Engineer: The target is a DUF5615 domain-containing protein: MKFLIDECLSPDLAKLARERGYPESSHVRWLGLAGAKDHVVTRRAVDDGYVLVTHNTADFRELYGREEVHVGLVAFNTAPGLMSLDFQLRLFLLALSELGGEEAWNEVLEITVNAGRVVTIDRFDLPE

The starting design is a 66-residue minibinder: SKEEAREAPYWRKTIVYTEVPAAEGGKPGDKPVWKRVETLTWIDEDGNPQEEVTTVYYKTPLPVFQ

Predicted complex (target, then binder):
């Protein structure tokens, strides 16, 4: 399993993934995809077997709904003011725990944190 | 069951963590606890919606809030 961290998230998430047993993990900027449109990022992640990690849930959920086969999408739904580096790292650790070290073909994992500190984790197939 | 849901179309697993006062299930002065509610939904072979709900309480805070 290897992760591709979207541009909206810190490259430190890719470093953390490498430290936690996912040495092929990367960041969009490290692959020369800085400023690339979401469909370009999606194509790269799907074709190269990356689990994509993003804060832009709605756009990527739509794109992944059109893919026949992929190895996973991880999305964080939190208020932008909560997305400090430390919080991003903690959210990513929670996601790694829920995945259990295995790729889940055609699955989406979404983590939502609201202002009241309620944490919701959703796992479902996409496409259906 | 969990195996049945994973084989079915349109399955979904939702986990909700909420901090709740210990007074609901504890003594005065106890630290708050975290309530974990897991809801597993799917459509069975006959086209009927199915749901399984599991509730667990934890005394340890979620890592995201430590």
């Amino acid at each position: 399993m290897k992760f591709l961290i979207d541009e909206c998230l810190s490259p430190d998430l890719a470093k953390l993934a490498r430290e936690r047993g996912y040495p092929e993990s990367s960041h969009v900027r490290w692959l020369g995809l800085a400023g690339a449109k979401d469909h370009v990022v999606t194509r790269r992640a799907v074709d190269d077997g990356y689990v994509l990690v993003t804060h832009n849930t709605a756009d990527f959920r739509e794109l992944y709904g059109r893919e026949e086969v992929h190895v996973g999408l991880v999305a964080f739904n939190t208020a932008p003011g909560l997305m400090s580096l430390d919080f991003q790292l903690r959210l990513f650790l929670l996601a790694l725990s829920e995945l259990g070290g295995e790729e889940a073909w055609n699955e989406v994992l979404e983590i939502t944190v609201n202002a009241g500190r309620v944490v919701t984790i959703d796992r479902f197939d996409l496409p259906e | 069951s969990k195996e049945e849901a994973r084989e079915a179309p349109y399955w979904r697993k939702t986990i909700v963590y909420t901090e709740v006062p210990a007074a609901e299930g504890g003594k005065p002065g106890d630290k708050p606890v975290w309530k974990r509610v897991e809801t597993l939904t799917w459509i069975d072979e006959d086209g009927n919606p199915q749901e399984e709900v599991t509730t667990v309480y934890y005394k340890t805070p979620l890592p995201v809030f430590q």

Where do they meet?

Analyst: The binder's first strand pairs with the target's strand residues V119 to R123, while its C-terminal loop rests against the helical residues R90, L91 and L94. Here, numbers up to 66 are the binder's and higher ones the target's. All structures and changes in binding are computed, not measured.

Engineer: True or false: with Y10N and F65R, the binder no longer binds as well as the start.

Analyst: False; predicted binding is about equal, so the start stays. In the first strand, N10 gives up tyrosine's contact with E128. In the loop, R65 leaves R117 and V119 and sits near the like-charged R90. New contacts from Y17 to L94 and E98 may compensate.

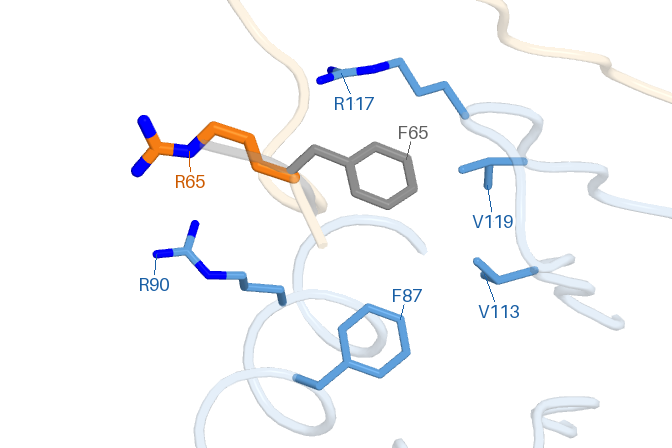
F65R near target R90, R117 and V119, with the old side chain gray, the new one orange and target residues blue. In every panel, a dashed line is a polar contact in that particular model; the description keeps to bonds found in a majority of the models.

Engineer: What's the binding verdict on W11F with I15T?

Analyst: Indifferent: no real change is predicted. W11 lies against E107 and R123 to D125, hydrogen-bonding to D125, whereas F11 only grazes that patch. T15 keeps the backbone bond to I121, which needs no particular side chain.

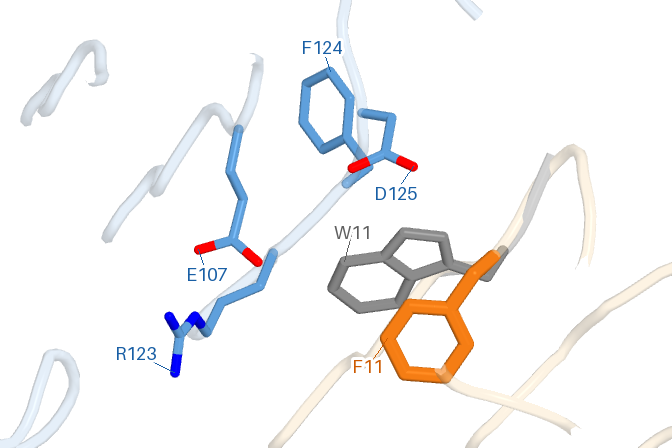
W11F beside target E107, R123, F124 and D125.

Engineer: I'm worried E19P and V64S might wreck binding. Should I be?

Analyst: Yes, binding is predicted to worsen. V64 nestles against R90, L91 and L94, but small, polar serine hardly reaches them. P19 only brushes R117, and proline can disturb a strand, so either swap could be responsible.

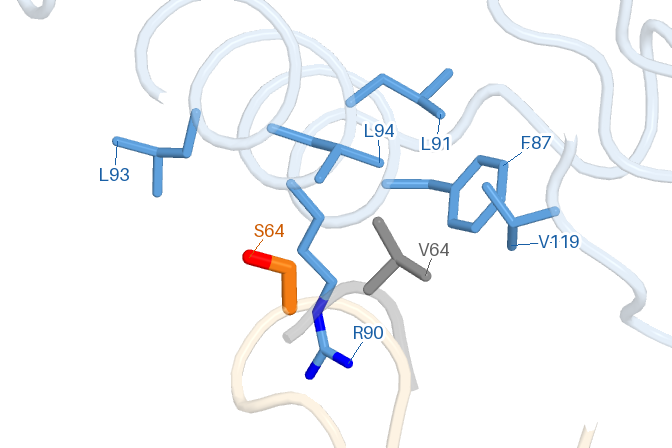
V64S beside target R90, L91 and L94.

Engineer: Can the variant with K13Y and V16H out-bind the start?

Analyst: No, it is predicted to fall short. Y13 keeps lysine's backbone bond and packing with R123, and H16 adds a hydrogen bond to T120, which valine only skims. These contacts don't explain the loss.

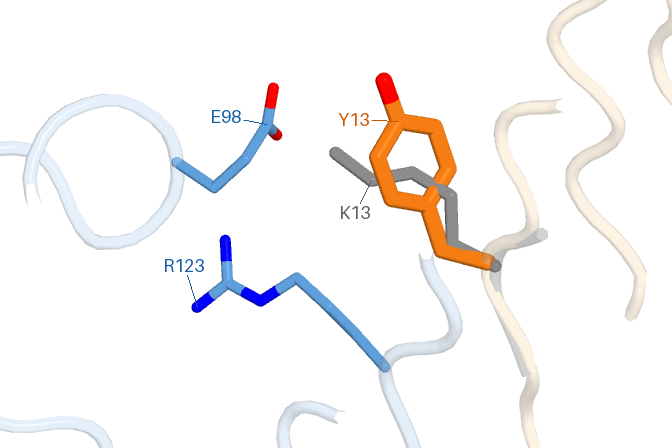
K13Y near target E98 and R123.

Engineer: Do R6K and V16L make a stronger or weaker binder?

Analyst: Weaker, by prediction. R6, in the binder's helix, forms a salt bridge with E107 that the shorter lysine doesn't hold. L16 stays as marginal as valine. The lost bridge is a plausible cause, though this step doesn't separate the swaps.

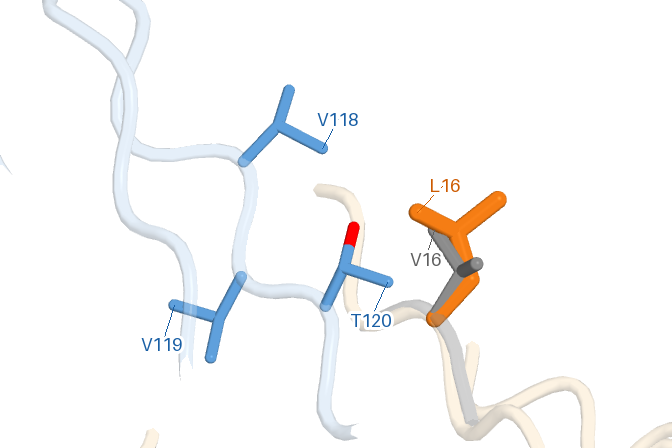
V16L beside target V118, V119 and T120.

Engineer: True or false: P63I leaves the binder weaker than the start.

Analyst: False; it is predicted to bind better, and becomes the best design so far. Isoleucine keeps proline's backbone bond to R90 and adds packing against L93 and L94, so a branched hydrophobic side chain seems to suit this helical surface. E19 also gains a salt bridge to R117.

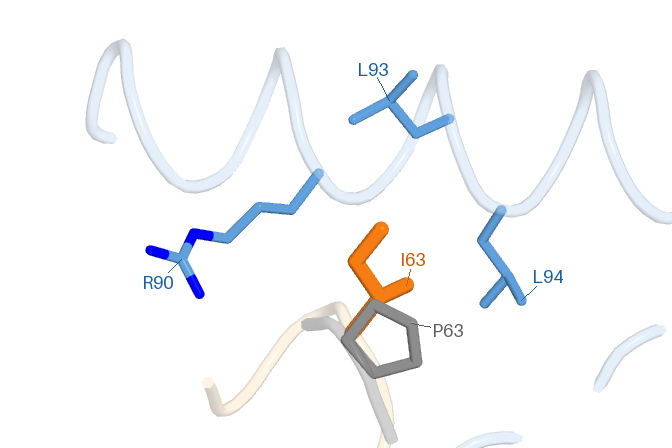
P63I beside target R90, L93 and L94.

Engineer: What's the verdict on adding K13E?

Analyst: No real change in predicted binding, so it isn't kept. Lysine pairs with E98 but sits near the positive R123; glutamate removes that repulsion and meets another at E98. The effects may cancel, and the backbone bond to R123 persists.

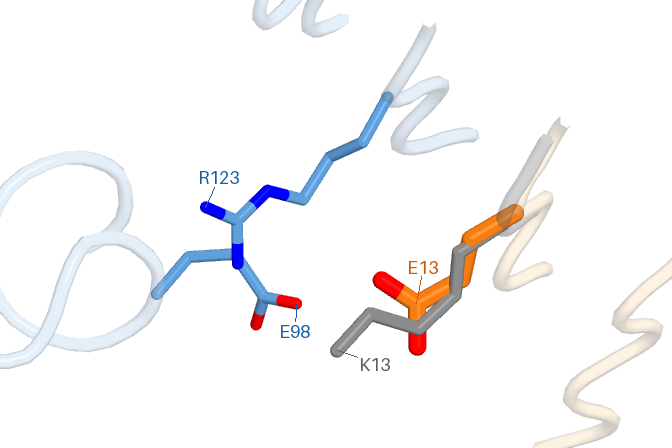
K13E near target E98 and R123.

Engineer: Should I worry about V56E?

Analyst: No, it is expected to leave binding alone. Neither side chain at this third-strand position makes lasting contact with the target.

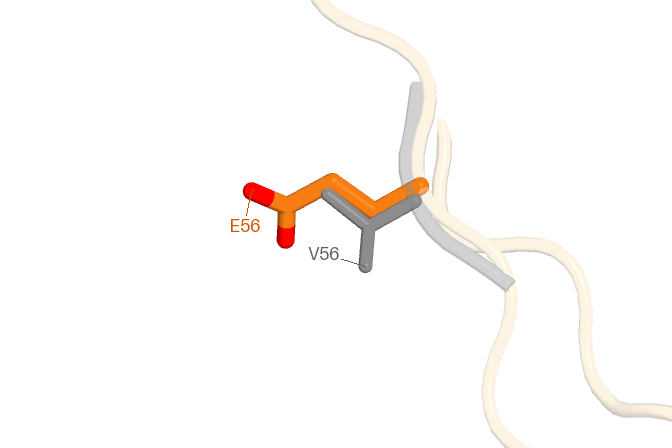
V56E, with no target residue close enough to draw.

Engineer: Can T14Q with V64F out-bind the best design so far?

Analyst: No, its modelled binding is weaker. Q14 keeps the hydrogen bond to D122 and adds contact with T120. F64 reaches V119 but loses valine's contacts with F87 and L91, while L62 and I63 each lose packing. The ring may be too bulky for this loop, though Q14 could contribute.

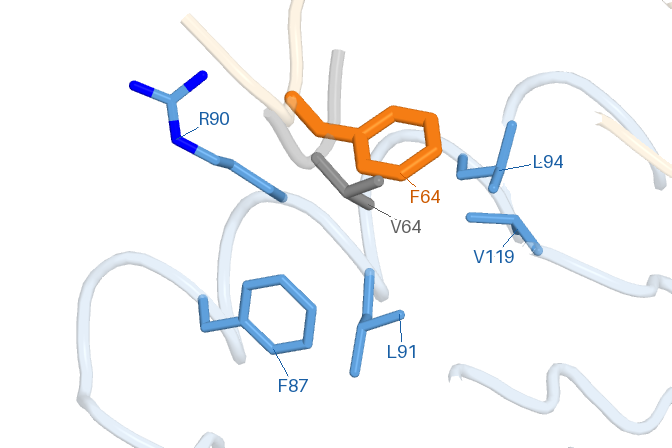
V64F among target F87, R90, L91, L94 and V119.

Engineer: Stronger or weaker with W34D and L62Y?

Analyst: Weaker, as computed. Y62 loses leucine's hold on V119, and D34, in the second strand, loses tryptophan's light touch on R117. The bridge from E19 to R117 goes too. Either swap could account for the decline.

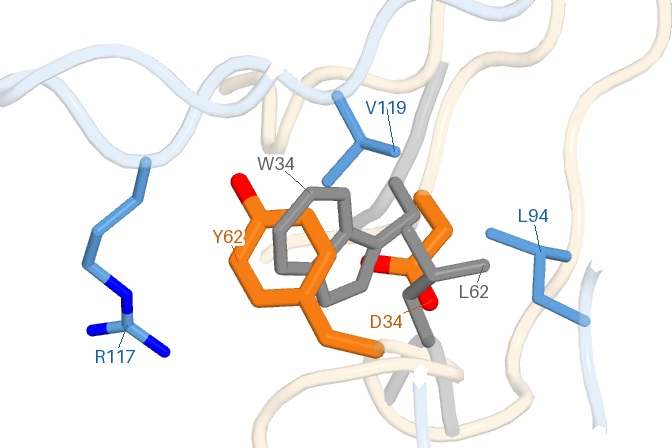
L62Y and W34D near target L94, R117 and V119.

Engineer: True or false: F65Y weakens binding.

Analyst: False; it is predicted to bind about as well. Tyrosine stays against R117 and loses V119, a contact that seems dispensable from this position.

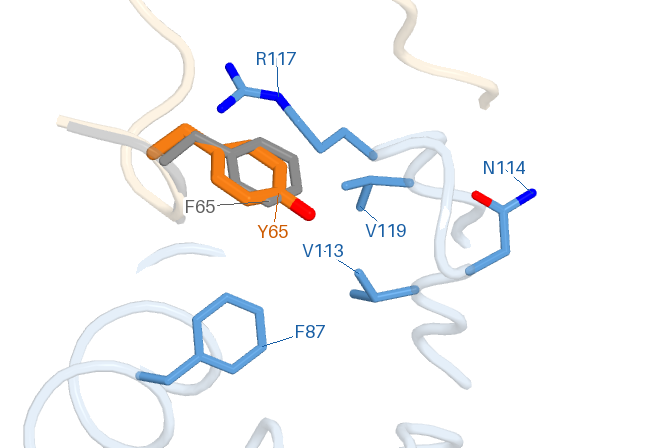
F65Y near target F87, V113, R117 and V119.

Engineer: And the verdict on W11Y?

Analyst: Indifferent, in the prediction. Tyrosine only brushes R123 to D125, without tryptophan's hydrogen bond. As with phenylalanine, a smaller ring appears sufficient. The best design so far still carries only P63I.

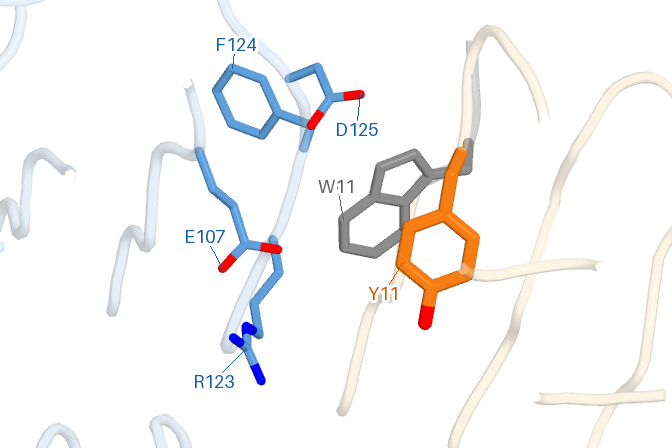
W11Y beside target E107, R123, F124 and D125.

Engineer: I'm worried about K13E together with L62P. Should I be?

Analyst: No, binding is predicted to improve, and both are kept. E13 retains just the backbone bond to R123. P62 touches V119 as leucine does, while I63 now settles against F87, R90 and L91. Since K13E alone is neutral, proline probably matters, by itself or with glutamate, perhaps by stiffening the loop.

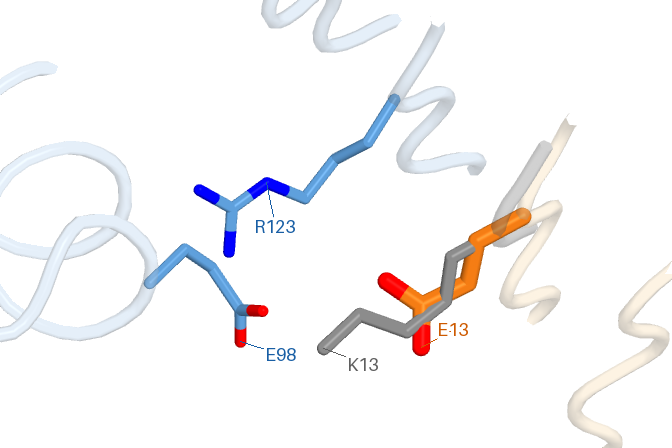
K13E near target E98 and R123.

Engineer: Can R12E with P62A out-bind that design?

Analyst: No, it is predicted to fall far short. R12 bridges to D122 and lies against F124; glutamate instead faces D122 with a like charge. A62 loses V119, and I63 slips from F87, R90 and L91. Both strand and loop suffer, so the blame can't be assigned.

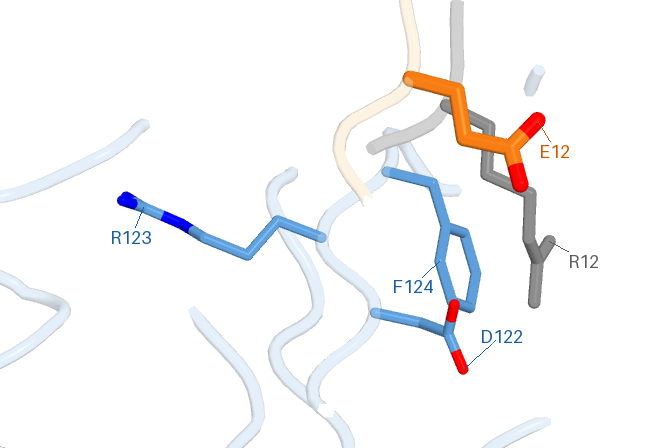
R12E beside target D122, R123 and F124.

Engineer: Is the variant with E13R and Y17D stronger or weaker?

Analyst: Far weaker in the prediction, and the binder shifts on the target. D17 loses both tyrosine's packing and its backbone bond with V119. R13 gains a salt bridge to E98, but its backbone bond moves from R123 to I121, suggesting that the strand pairing is disrupted.

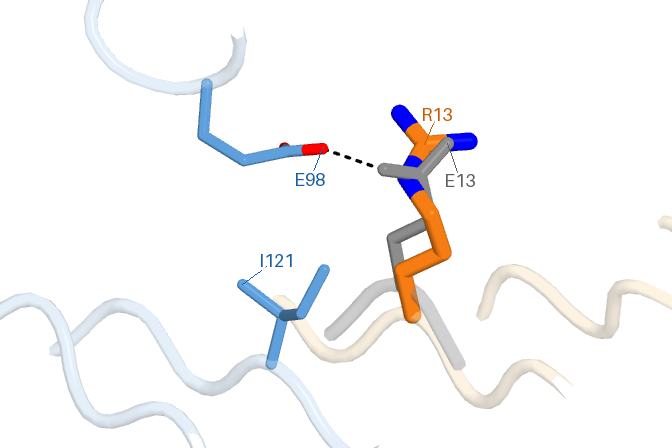
E13R near target E98 and I121, with the old binder laid onto the new pose.

Engineer: True or false: with E13D and K27F, binding falls below the best design so far.

Analyst: False; predicted binding improves, and both carry forward. D13 keeps the backbone bond to R123, and neighboring T14 gains packing against D122. Loop position 27 has no stable target contact before or after. The contacts don't reveal which swap helps.

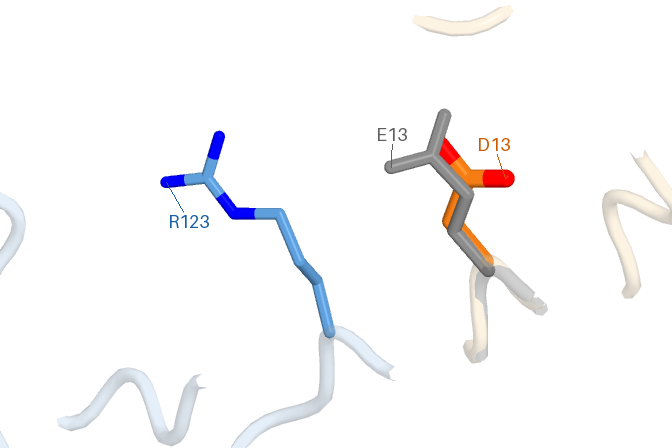
E13D beside target R123.

Engineer: What's the verdict on W34Y with I63W?

Analyst: Unfavorable: much weaker predicted binding. W63 lies against L94 and V119 instead of isoleucine's F87, R90 and L91, and P62 loses V119. Y34 gives up a faint contact with R117. Tryptophan may be too large for isoleucine's place, though it isn't tested alone.

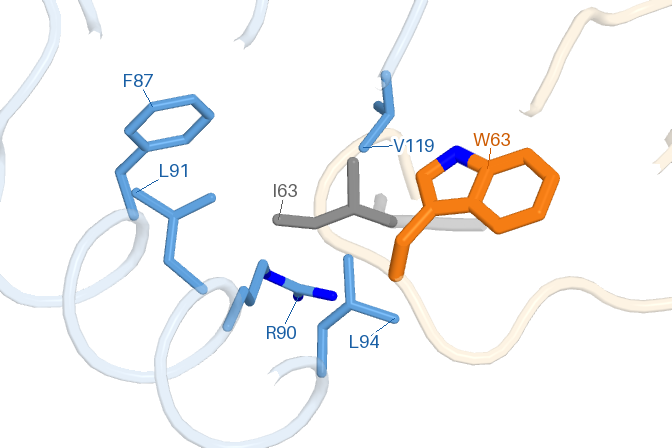
I63W among target F87, R90, L91, L94 and V119.

Engineer: Should I worry that I63P and V64L might hurt binding?

Analyst: Yes, it is expected to weaken. P63 trades isoleucine's packing for a backbone bond to R90. L64 extends beyond R90 to F87, L91 and V119, but P62 loses V119. Packing from position 64 apparently doesn't make up for those losses.

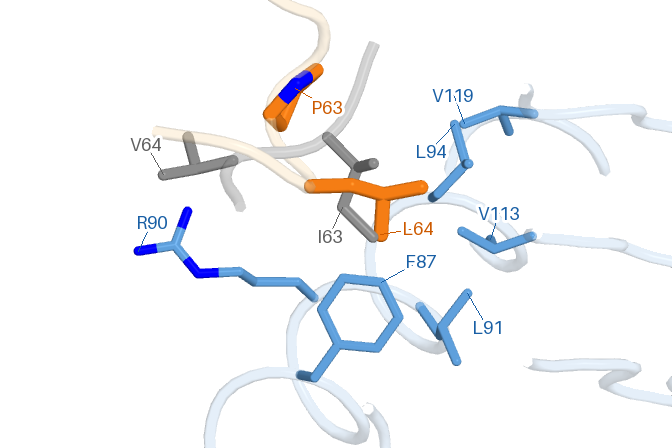
V64L and I63P near target F87, R90, L91 and V119.

Engineer: Stronger or weaker with V16F and I63F?

Analyst: Far weaker, as modelled. F16 gains packing on T120. F63 contacts R90 and L93 but abandons F87 and L91, while P62 loses V119 and V64 its backbone bond to R90. A ring at 63 again seems to unsettle the loop, though F16 may share the blame.

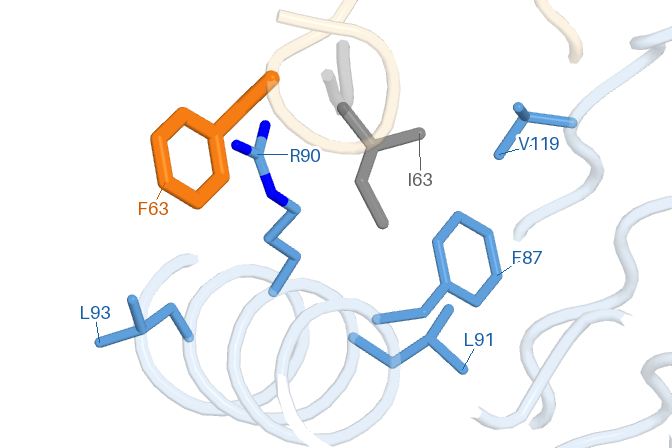
I63F among target F87, R90, L91 and L93.

Engineer: Which design is best overall?

Analyst: The one carrying K13D, K27F, L62P and P63I. It has a confidently modelled interface and is predicted to bind far better than the start: SKEEAREAPYWRDTIVYTEVPAAEGGFPGDKPVWKRVETLTWIDEDGNPQEEVTTVYYKTPPIVFQ

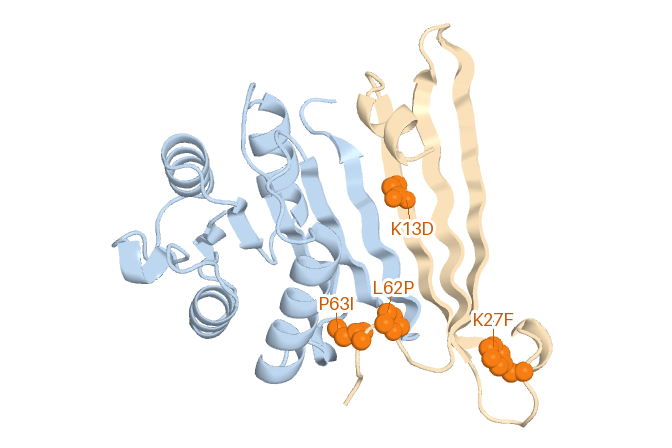
The final complex, with the target pale blue, the binder pale orange and side chains that differ from the start as orange spheres.

Engineer: So what does this target want from a binder?

Analyst: The predictions favor a paired strand, with backbone bonds from binder positions 13, 15 and 17 to target R123, I121 and V119. Around it, they favor arginines at 6 and 12 facing E107 and D122, threonine at 14 bonding to D122, and tyrosine at 17 against V119. Position 13 accepts an acidic side chain, while 11 and 65 tolerate other aromatics.

In the loop, they favor proline at 62 against V119, isoleucine at 63 against F87, R90 and L91, and compact valine at 64. The likely things to avoid are aromatics at 62 to 64, serine at 64, acids at 12 or 17, and larger residues at 16, though each of those warnings rests on paired swaps.